# Mutations in a minibinder against a HIT domain-containing protein

The target was a HIT domain-containing protein from Alteromonadaceae.

Target sequence: MSFCLDQRLQNDTIFLTDFSLCRLLLMNDKQYPWLILVPRVANLTEMHQLDLHQVTLYNQESMAVSQFLVDCYAPETLNIAALGNIVRQLHVHHIARFTSDKAWPKPIWGLYESQPYSDREVSEIRQQCLANESIKQLLVAPK

Starting binder sequence: NFDEEIEKIVEKLFKAFTEEEEDREKVIEELKEEAGENFASLFQGIAQAYVNEAKKKGKEPSKEDFREYFKNFLEIYLEALASR

Predicted starting complex, target first:
Amino acid sequence: MSFCLDQRLQNDTIFLTDFSLCRLLLMNDKQYPWLILVPRVANLTEMHQLDLHQVTLYNQESMAVSQFLVDCYAPETLNIAALGNIVRQLHVHHIARFTSDKAWPKPIWGLYESQPYSDREVSEIRQQCLANESIKQLLVAPK
Amino acid sequence: NFDEEIEKIVEKLFKAFTEEEEDREKVIEELKEEAGENFASLFQGIAQAYVNEAKKKGKEPSKEDFREYFKNFLEIYLEALASR
């Protein structure tokens, strides 16, 4: 059974890279530094459906993404959550939060319309992400 | 050589993601045999990202634009691998 990214996630996000388990996406809303990990497992809707090896990979990848957000943005805190109410495919948000951001102290969902990145901004973020020491360690190599 | 291998991949991916979705699974299986499952997944991600970005801008996908997108993405990726 092949993994297929939910169409709503495809429409709302920008592809950054794949790790061993997860696809890493940038939410197309530059108001917040907002990354999403999607385990590339068919028919996956909840975290507990992952086996032990997959959970280990997920945790390594989530920790690297968290470290990237800290390195690049120096946030007050991270918000990490899986919300399956609309998009049932398991996807885990990782969001850098600041006391100065528009939504503080509320969760960011449902408050403001998104503001898309330009192509140049996307290219810069992808380059920063792929060059980050924690992210680099988890990139998959060619044969 | 490397450039010729990349051009073959670009041709297969562009056709699979813009013209004939029925051939997509065959192309993916070929990439898995050549580059491994995880790297084949990366290539799929790049191709899908290009097509989505072109649609969001109201532009028709173009092979020449995809070639540049793919090569640029891959160059950054390979440089990151080499530096670790």

All structures, and every gain, loss or preservation of binding described here, were computed rather than measured.

## A35Y

A35Y outperformed the starting design in silico. Ala35, in the binder's second helix, had only grazed the target's C-terminal Lys143, whereas Tyr35 formed a backbone-to-backbone hydrogen bond with it. Since that bond did not involve the ring, tyrosine may have helped by settling the local main chain. This variant became the template, the design on which further mutations were made and judged.

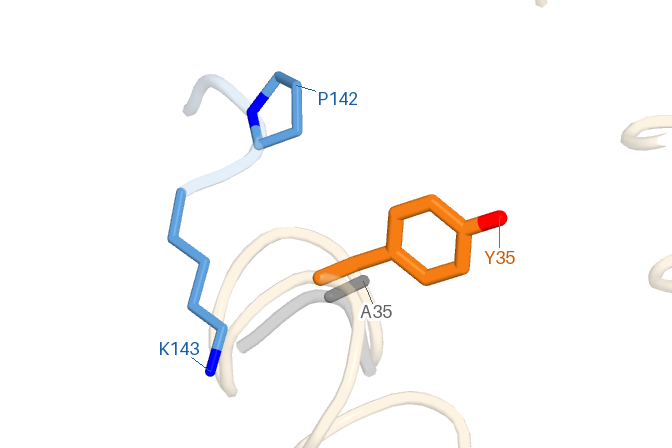
A35Y beside target Pro142 and Lys143, with the old side chain gray, the new one orange and target residues blue. Dashes in these pictures mark polar contacts in a single prediction; the description keeps to bonds found in a majority of the models.

## G36L+K56R

Predicted affinity was lower with G36L+K56R, and the template stayed. Leucine in the loop after helix 2 added contact with target Pro142 and Lys143. In helix 3, however, Lys56 had hydrogen-bonded to the target backbone at Gln10, Asn11 and Thr13, and arginine merely brushed that region. The binder's Tyr35 also lost its backbone bond. Either a poorly fitting guanidinium group or the loss of a flexible glycine could have been responsible.

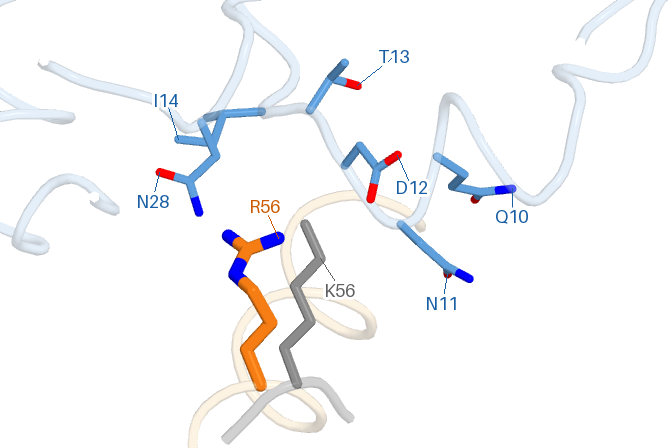
K56R near target Gln10, Asn11, Asp12, Thr13, Ile14 and Asn28.

## I46Y+R84S

I46Y+R84S underperformed the template by a wide margin in silico and was dropped. Tyr46, in helix 3, lay more fully against target Phe15 than isoleucine had. At the binder's C terminus, Arg84 had hydrogen-bonded to the backbone of target Lys136, Gln137 and Leu139, while the short serine only rested against Lys136. Losing those bonds was a plausible cause, although the tyrosine's share remained unknown.

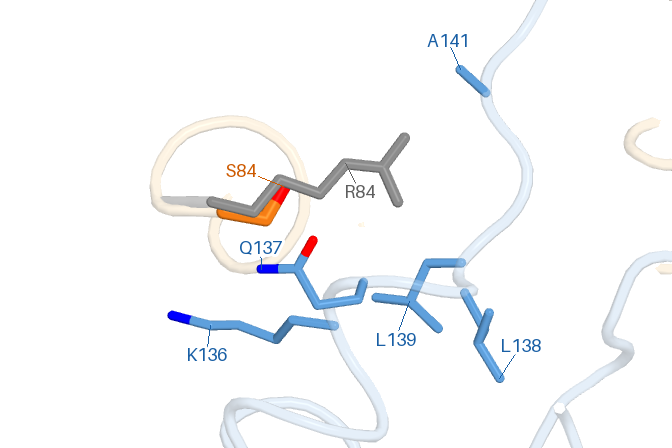
R84S beside target Lys136, Gln137, Leu138, Leu139 and Ala141.

## N52V

N52V left predicted affinity essentially unchanged and was not adopted. In this template, Asn52 of helix 3 leaned against target Gln10 without a steady hydrogen bond, and valine supplied similar contact. Nearby, the binder's Lys56 lost its bond to the backbone of target Thr13 at no evident cost.

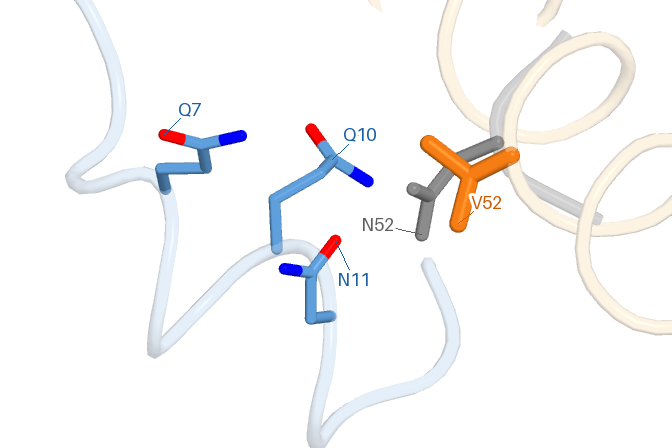
N52V near target Gln7, Gln10 and Asn11.

## R84L

The predicted effect of R84L was strongly negative, so arginine stayed. Leucine still lay against target Lys136 and Gln137, but its side chain could donate no hydrogen bonds, and the links to the target backbone disappeared. Farther away, binder Glu33 and Tyr35 lost their bonds to target Lys143. This single mutation suggested that nonpolar contact could not replace a charged donor at position 84.

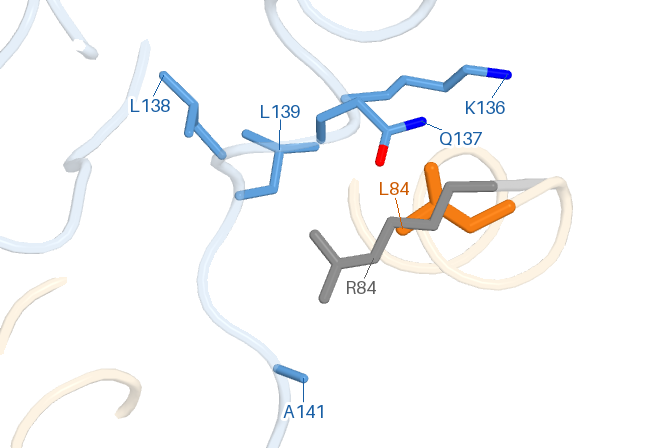
R84L beside target Lys136, Gln137, Leu138, Leu139 and Ala141.

## E33P

With E33P, the predicted effect was neutral and the template was retained. Glu33, in helix 2, had made a backbone hydrogen bond to target Lys143, while proline had no persistent contact with the target. Binder Gln44 gained a bond to target Arg23. Either that compensated, or the bond at the target's tip contributed little.

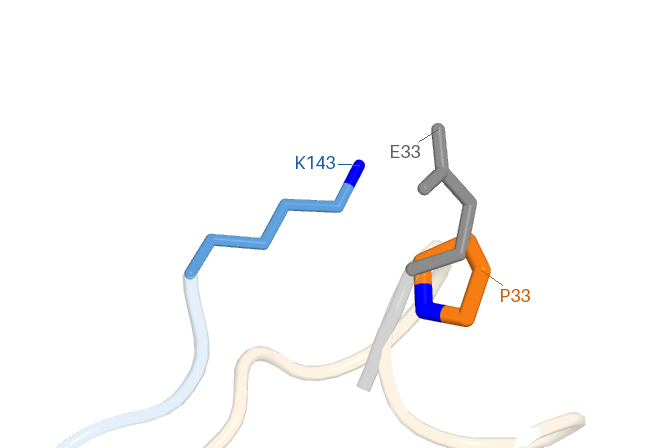
E33P near target Lys143.

## A80W

Predicted affinity was much lower with A80W, which was discarded. Ala80, in helix 4, had sat against target Leu130. With tryptophan the complex could not be modelled reliably, leaving no new contacts to interpret. The likeliest explanation was that an indole ring could not fit where a methyl group had allowed the helix to approach closely.

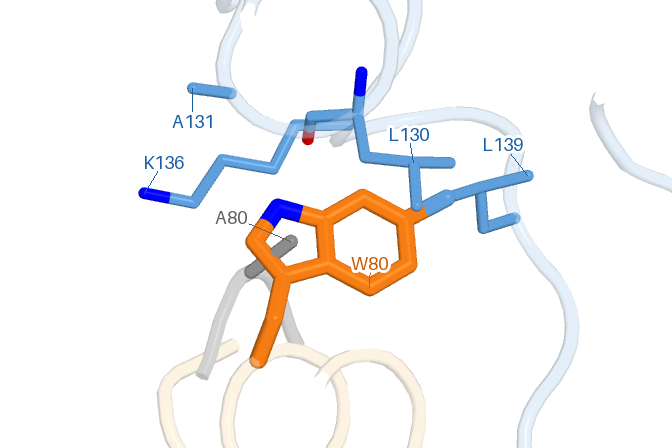
A80W near target Leu130, Ala131, Lys136 and Leu139.

## F39V+Q48E

F39V+Q48E outperformed the template in silico and replaced it. Both positions lay in helix 3. Valine kept phenylalanine's contacts with target Ala141 and Pro142 but gave up Val140. Gln48 had scarcely reached target Gln10, whereas Glu48 formed a salt bridge with target Arg23. That charge pair was an appealing explanation, though neither mutation was tested alone. The gain came despite the loss of binder Tyr35's backbone bond to target Lys143.

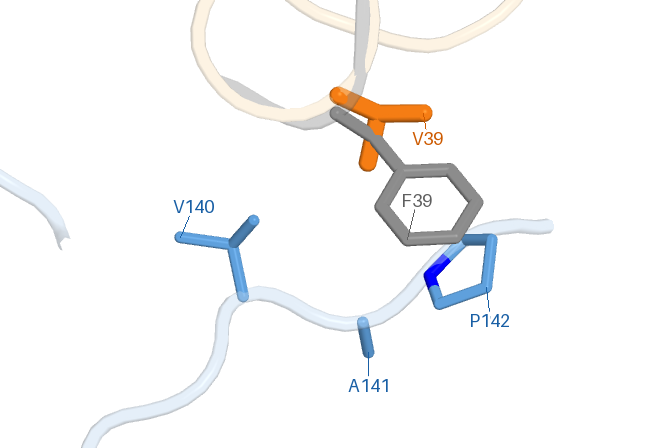
F39V beside target Val140, Ala141 and Pro142.

## Y69I

Y69I performed on a par with the template in silico and was not kept. Tyr69, in helix 4, had only a glancing contact with target Arg126, and isoleucine had no stable contact across the interface. Binder Leu42 gained contact with target Thr17, and binder Asn52 a hydrogen bond to target Asn11. Position 69 appeared peripheral.

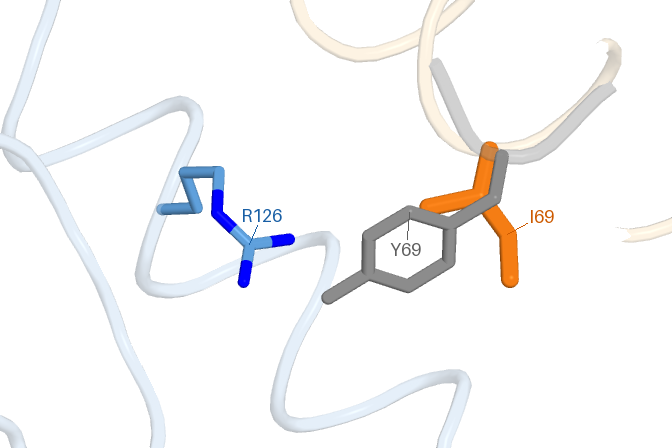
Y69I near target Arg126.

## Y77F+A80L

For Y77F+A80L, predicted affinity was far lower, and both helix 4 mutations were set aside. Phe77 preserved contact with target Leu139 and Val140 but lacked the hydroxyl with which tyrosine could bond to the Val140 backbone. Leu80 reached beyond target Leu130 to Ala131 and Lys136, while binder Ile76 lost touch with Leu130. Crowding at position 80 would be consistent with A80W, but the missing hydrogen bond could have mattered as much.

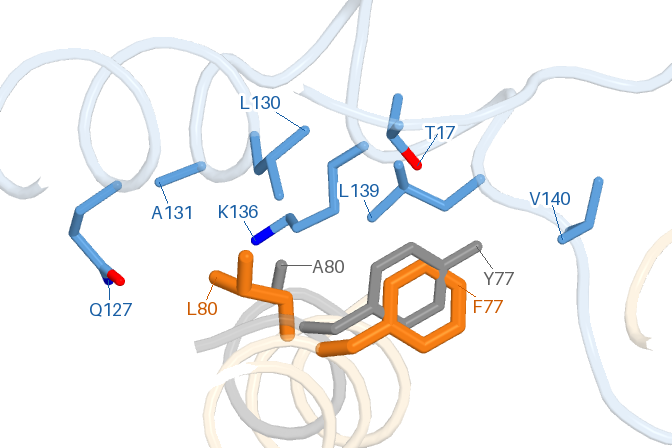
Y77F+A80L among target Thr17, Gln127, Leu130, Ala131, Lys136, Leu139 and Val140.

## V39M

The predicted effect of V39M was positive, making this variant the new template. Valine had touched target Ala141 and Pro142, and methionine touched only Pro142, so the local contacts did not explain the gain. Elsewhere, binder Leu42 met target Thr17 and binder Ile76 met target Arg126, while a few other contacts lapsed. A flexible, unbranched side chain, better suited to a helix than valine, may have let the binder seat more comfortably.

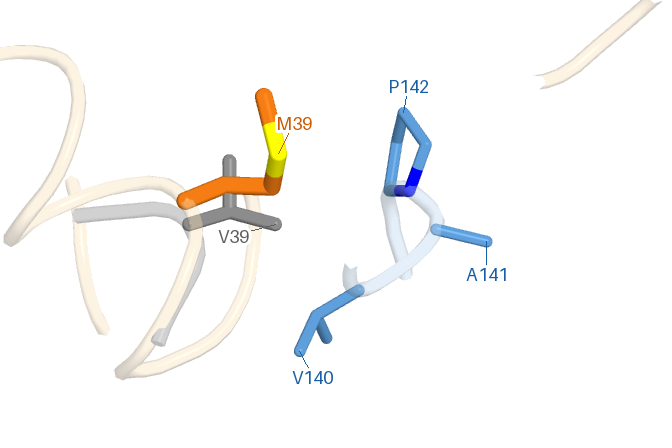
V39M beside target Val140, Ala141 and Pro142.

## F73W+R84S

F73W+R84S underperformed heavily in silico and was not carried forward. In helix 4, tryptophan kept Phe73's contacts with target Phe15, Leu16 and Arg126 and added Thr17. Ser84 again lost arginine's hydrogen bonds and hardly reached target Lys136. Given the R84L result, position 84 was the stronger suspect, but tryptophan's own effect could not be separated.

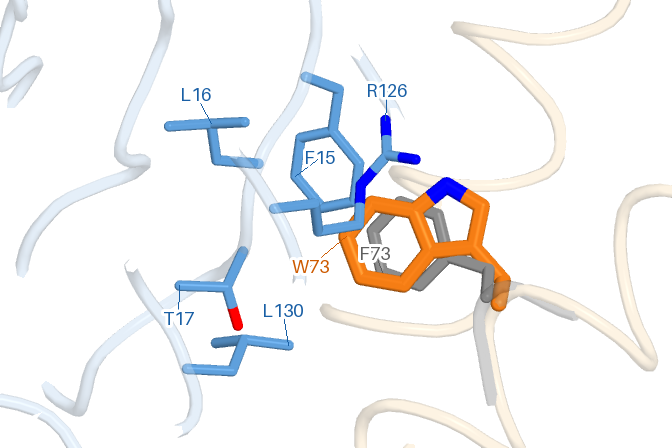
F73W among target Phe15, Leu16, Thr17, Arg126 and Leu130.

## E48K+R84F

Predicted affinity was sharply lower for E48K+R84F, leaving the template in place. No trustworthy arrangement of the complex emerged, so only the old contacts offered clues. Lysine put a positive charge where Glu48 had paired with target Arg23, and phenylalanine removed the donors with which Arg84 had held the target backbone. Either change could have been damaging.

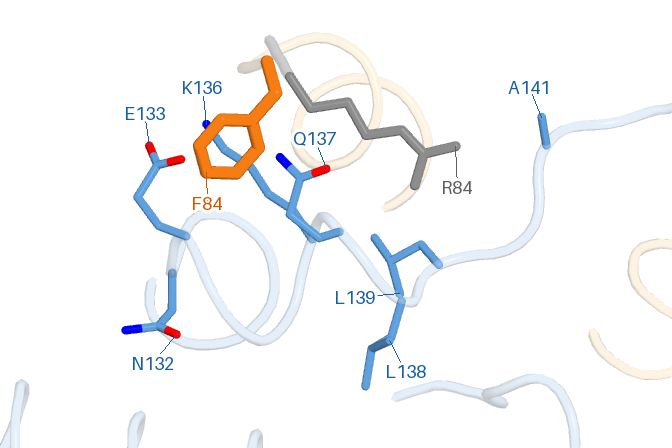
R84F, with the variant laid onto the earlier design's pose, near target Asn132, Glu133, Lys136, Gln137, Leu138, Leu139 and Ala141.

## R84K

R84K made no appreciable difference to predicted affinity, and arginine was retained. Lysine lay along target Lys136 and Gln137 and kept the hydrogen bond to the Leu139 backbone, though not the others. Binder Asn38 also gained a bond to the backbone of target Phe19. The contrast with leucine suggested that a long, positively charged donor reaching target Leu139 was sufficient, even without arginine's full network.

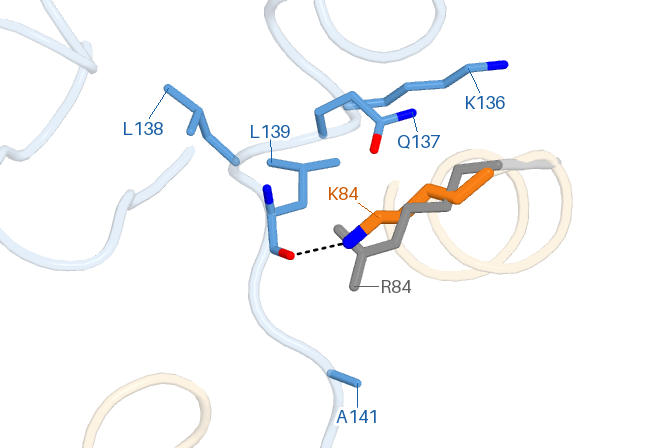
R84K beside target Lys136, Gln137, Leu138, Leu139 and Ala141.

## N52V+I76L

N52V+I76L matched the template in silico without displacing it. In this template, Asn52 hydrogen-bonded to target Gln7 and the Gln10 backbone, and valine kept only nonpolar contact with Gln10. In helix 4, leucine reproduced Ile76's contacts with target Arg126, Gln127 and Leu130, suggesting that this surface accepted either branching pattern.

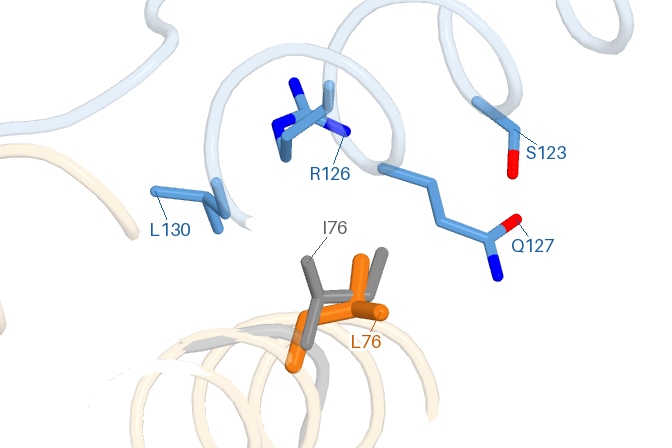
I76L beside target Ser123, Arg126, Gln127 and Leu130.

## N52V

On its own in the present template, N52V again had a neutral predicted effect and was not taken up. Valine gave up the hydrogen bonds to target Gln7 and Gln10 while staying against Gln10, and binder Lys56 gained contact with target Asn11. Polar groups can also bond to water, which may be why those interface bonds offered little net benefit.

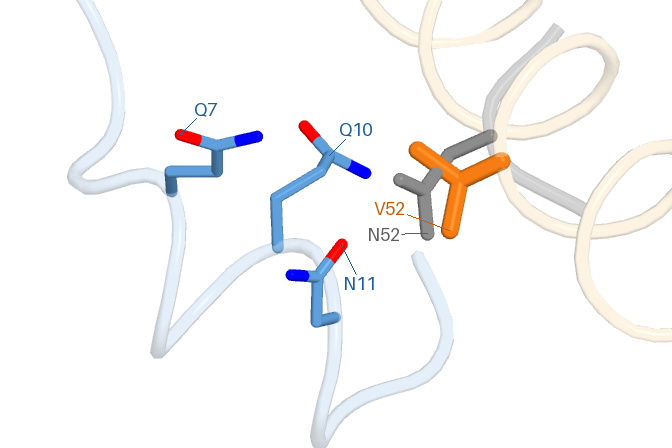
N52V near target Gln7, Gln10 and Asn11.

## L74M+R84K

Predicted affinity held steady with L74M+R84K, so the template stood. Neither leucine nor methionine at position 74, in helix 4, made lasting contact with the target. Lys84 behaved as it had alone, lying along target Lys136 and Gln137 and bonding to the Leu139 backbone, which again supported lysine as a substitute for arginine.

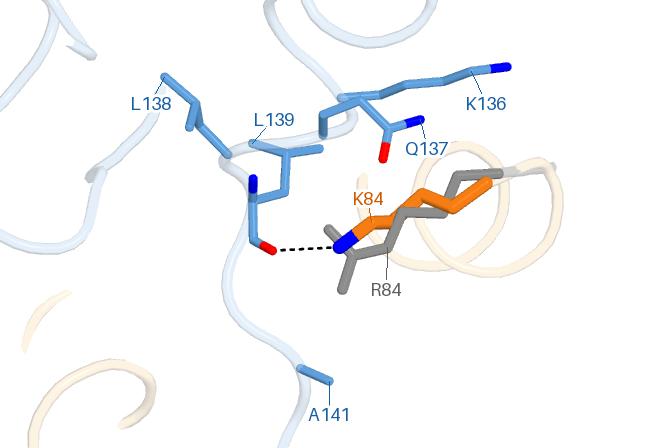
R84K beside target Lys136, Gln137, Leu138, Leu139 and Ala141.

## The resulting design

The best design was the V39M variant, which differed from the start by A35Y+F39M+Q48E. Its interface was modelled with confidence, and it far outperformed the starting design in silico.

Final binder sequence: NFDEEIEKIVEKLFKAFTEEEEDREKVIEELKEEYGENMASLFQGIAEAYVNEAKKKGKEPSKEDFREYFKNFLEIYLEALASR

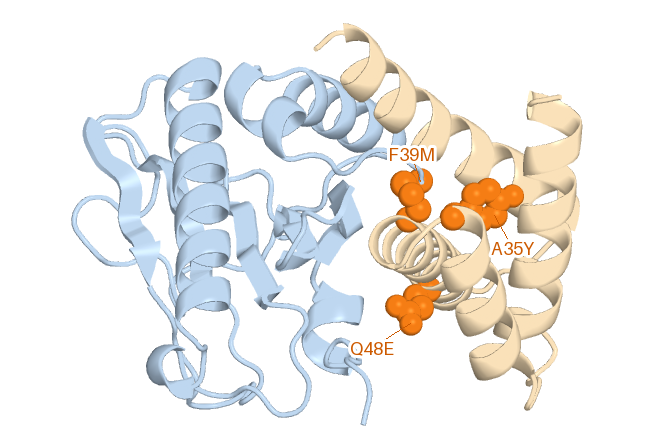
The whole final complex, with the target pale blue, the binder pale orange and side chains that differ from the start as orange spheres.

## What the predictions favored against this target

The predictions favored a binder that combined hydrophobic contact with hydrogen bonds to the target's C-terminal backbone. The clearest preference was for arginine or lysine at binder position 84, reaching the main chain of target Leu139. Binder Tyr77 bonded to the backbone of neighboring target Val140 and looked worth keeping, although it was never mutated alone. Along the same target tail, methionine was preferred to valine at binder position 39, and tyrosine to alanine at 35.

In the modelled core, binder Leu42, Ile46, Ala49 and Phe73 covered target Phe15, while binder Ile76, Tyr77 and Ala80 met target Leu130. Position 80 appeared to need a small side chain. Around this core, the favored design paired binder Glu48 with target Arg23 and kept binder Lys56 against the target Asn11 backbone, though both positions were only changed alongside others. Binder Ser41, bonded to target Asp18, Arg23 and Arg40, and binder Lys57, paired with target Asp119, went untested. Binder positions 33, 52, 69, 74 and 76 tolerated the replacements tried.

The predictions argued most directly against leucine at binder position 84 and tryptophan at 80. Paired mutations also cautioned against serine or phenylalanine at 84, leucine at 80 and a positive charge facing target Arg23. Added bulk never made up for a lost anchoring bond at position 77 or 84, so the favored course was to preserve those hydrogen bonds and keep helix 4 close to the target.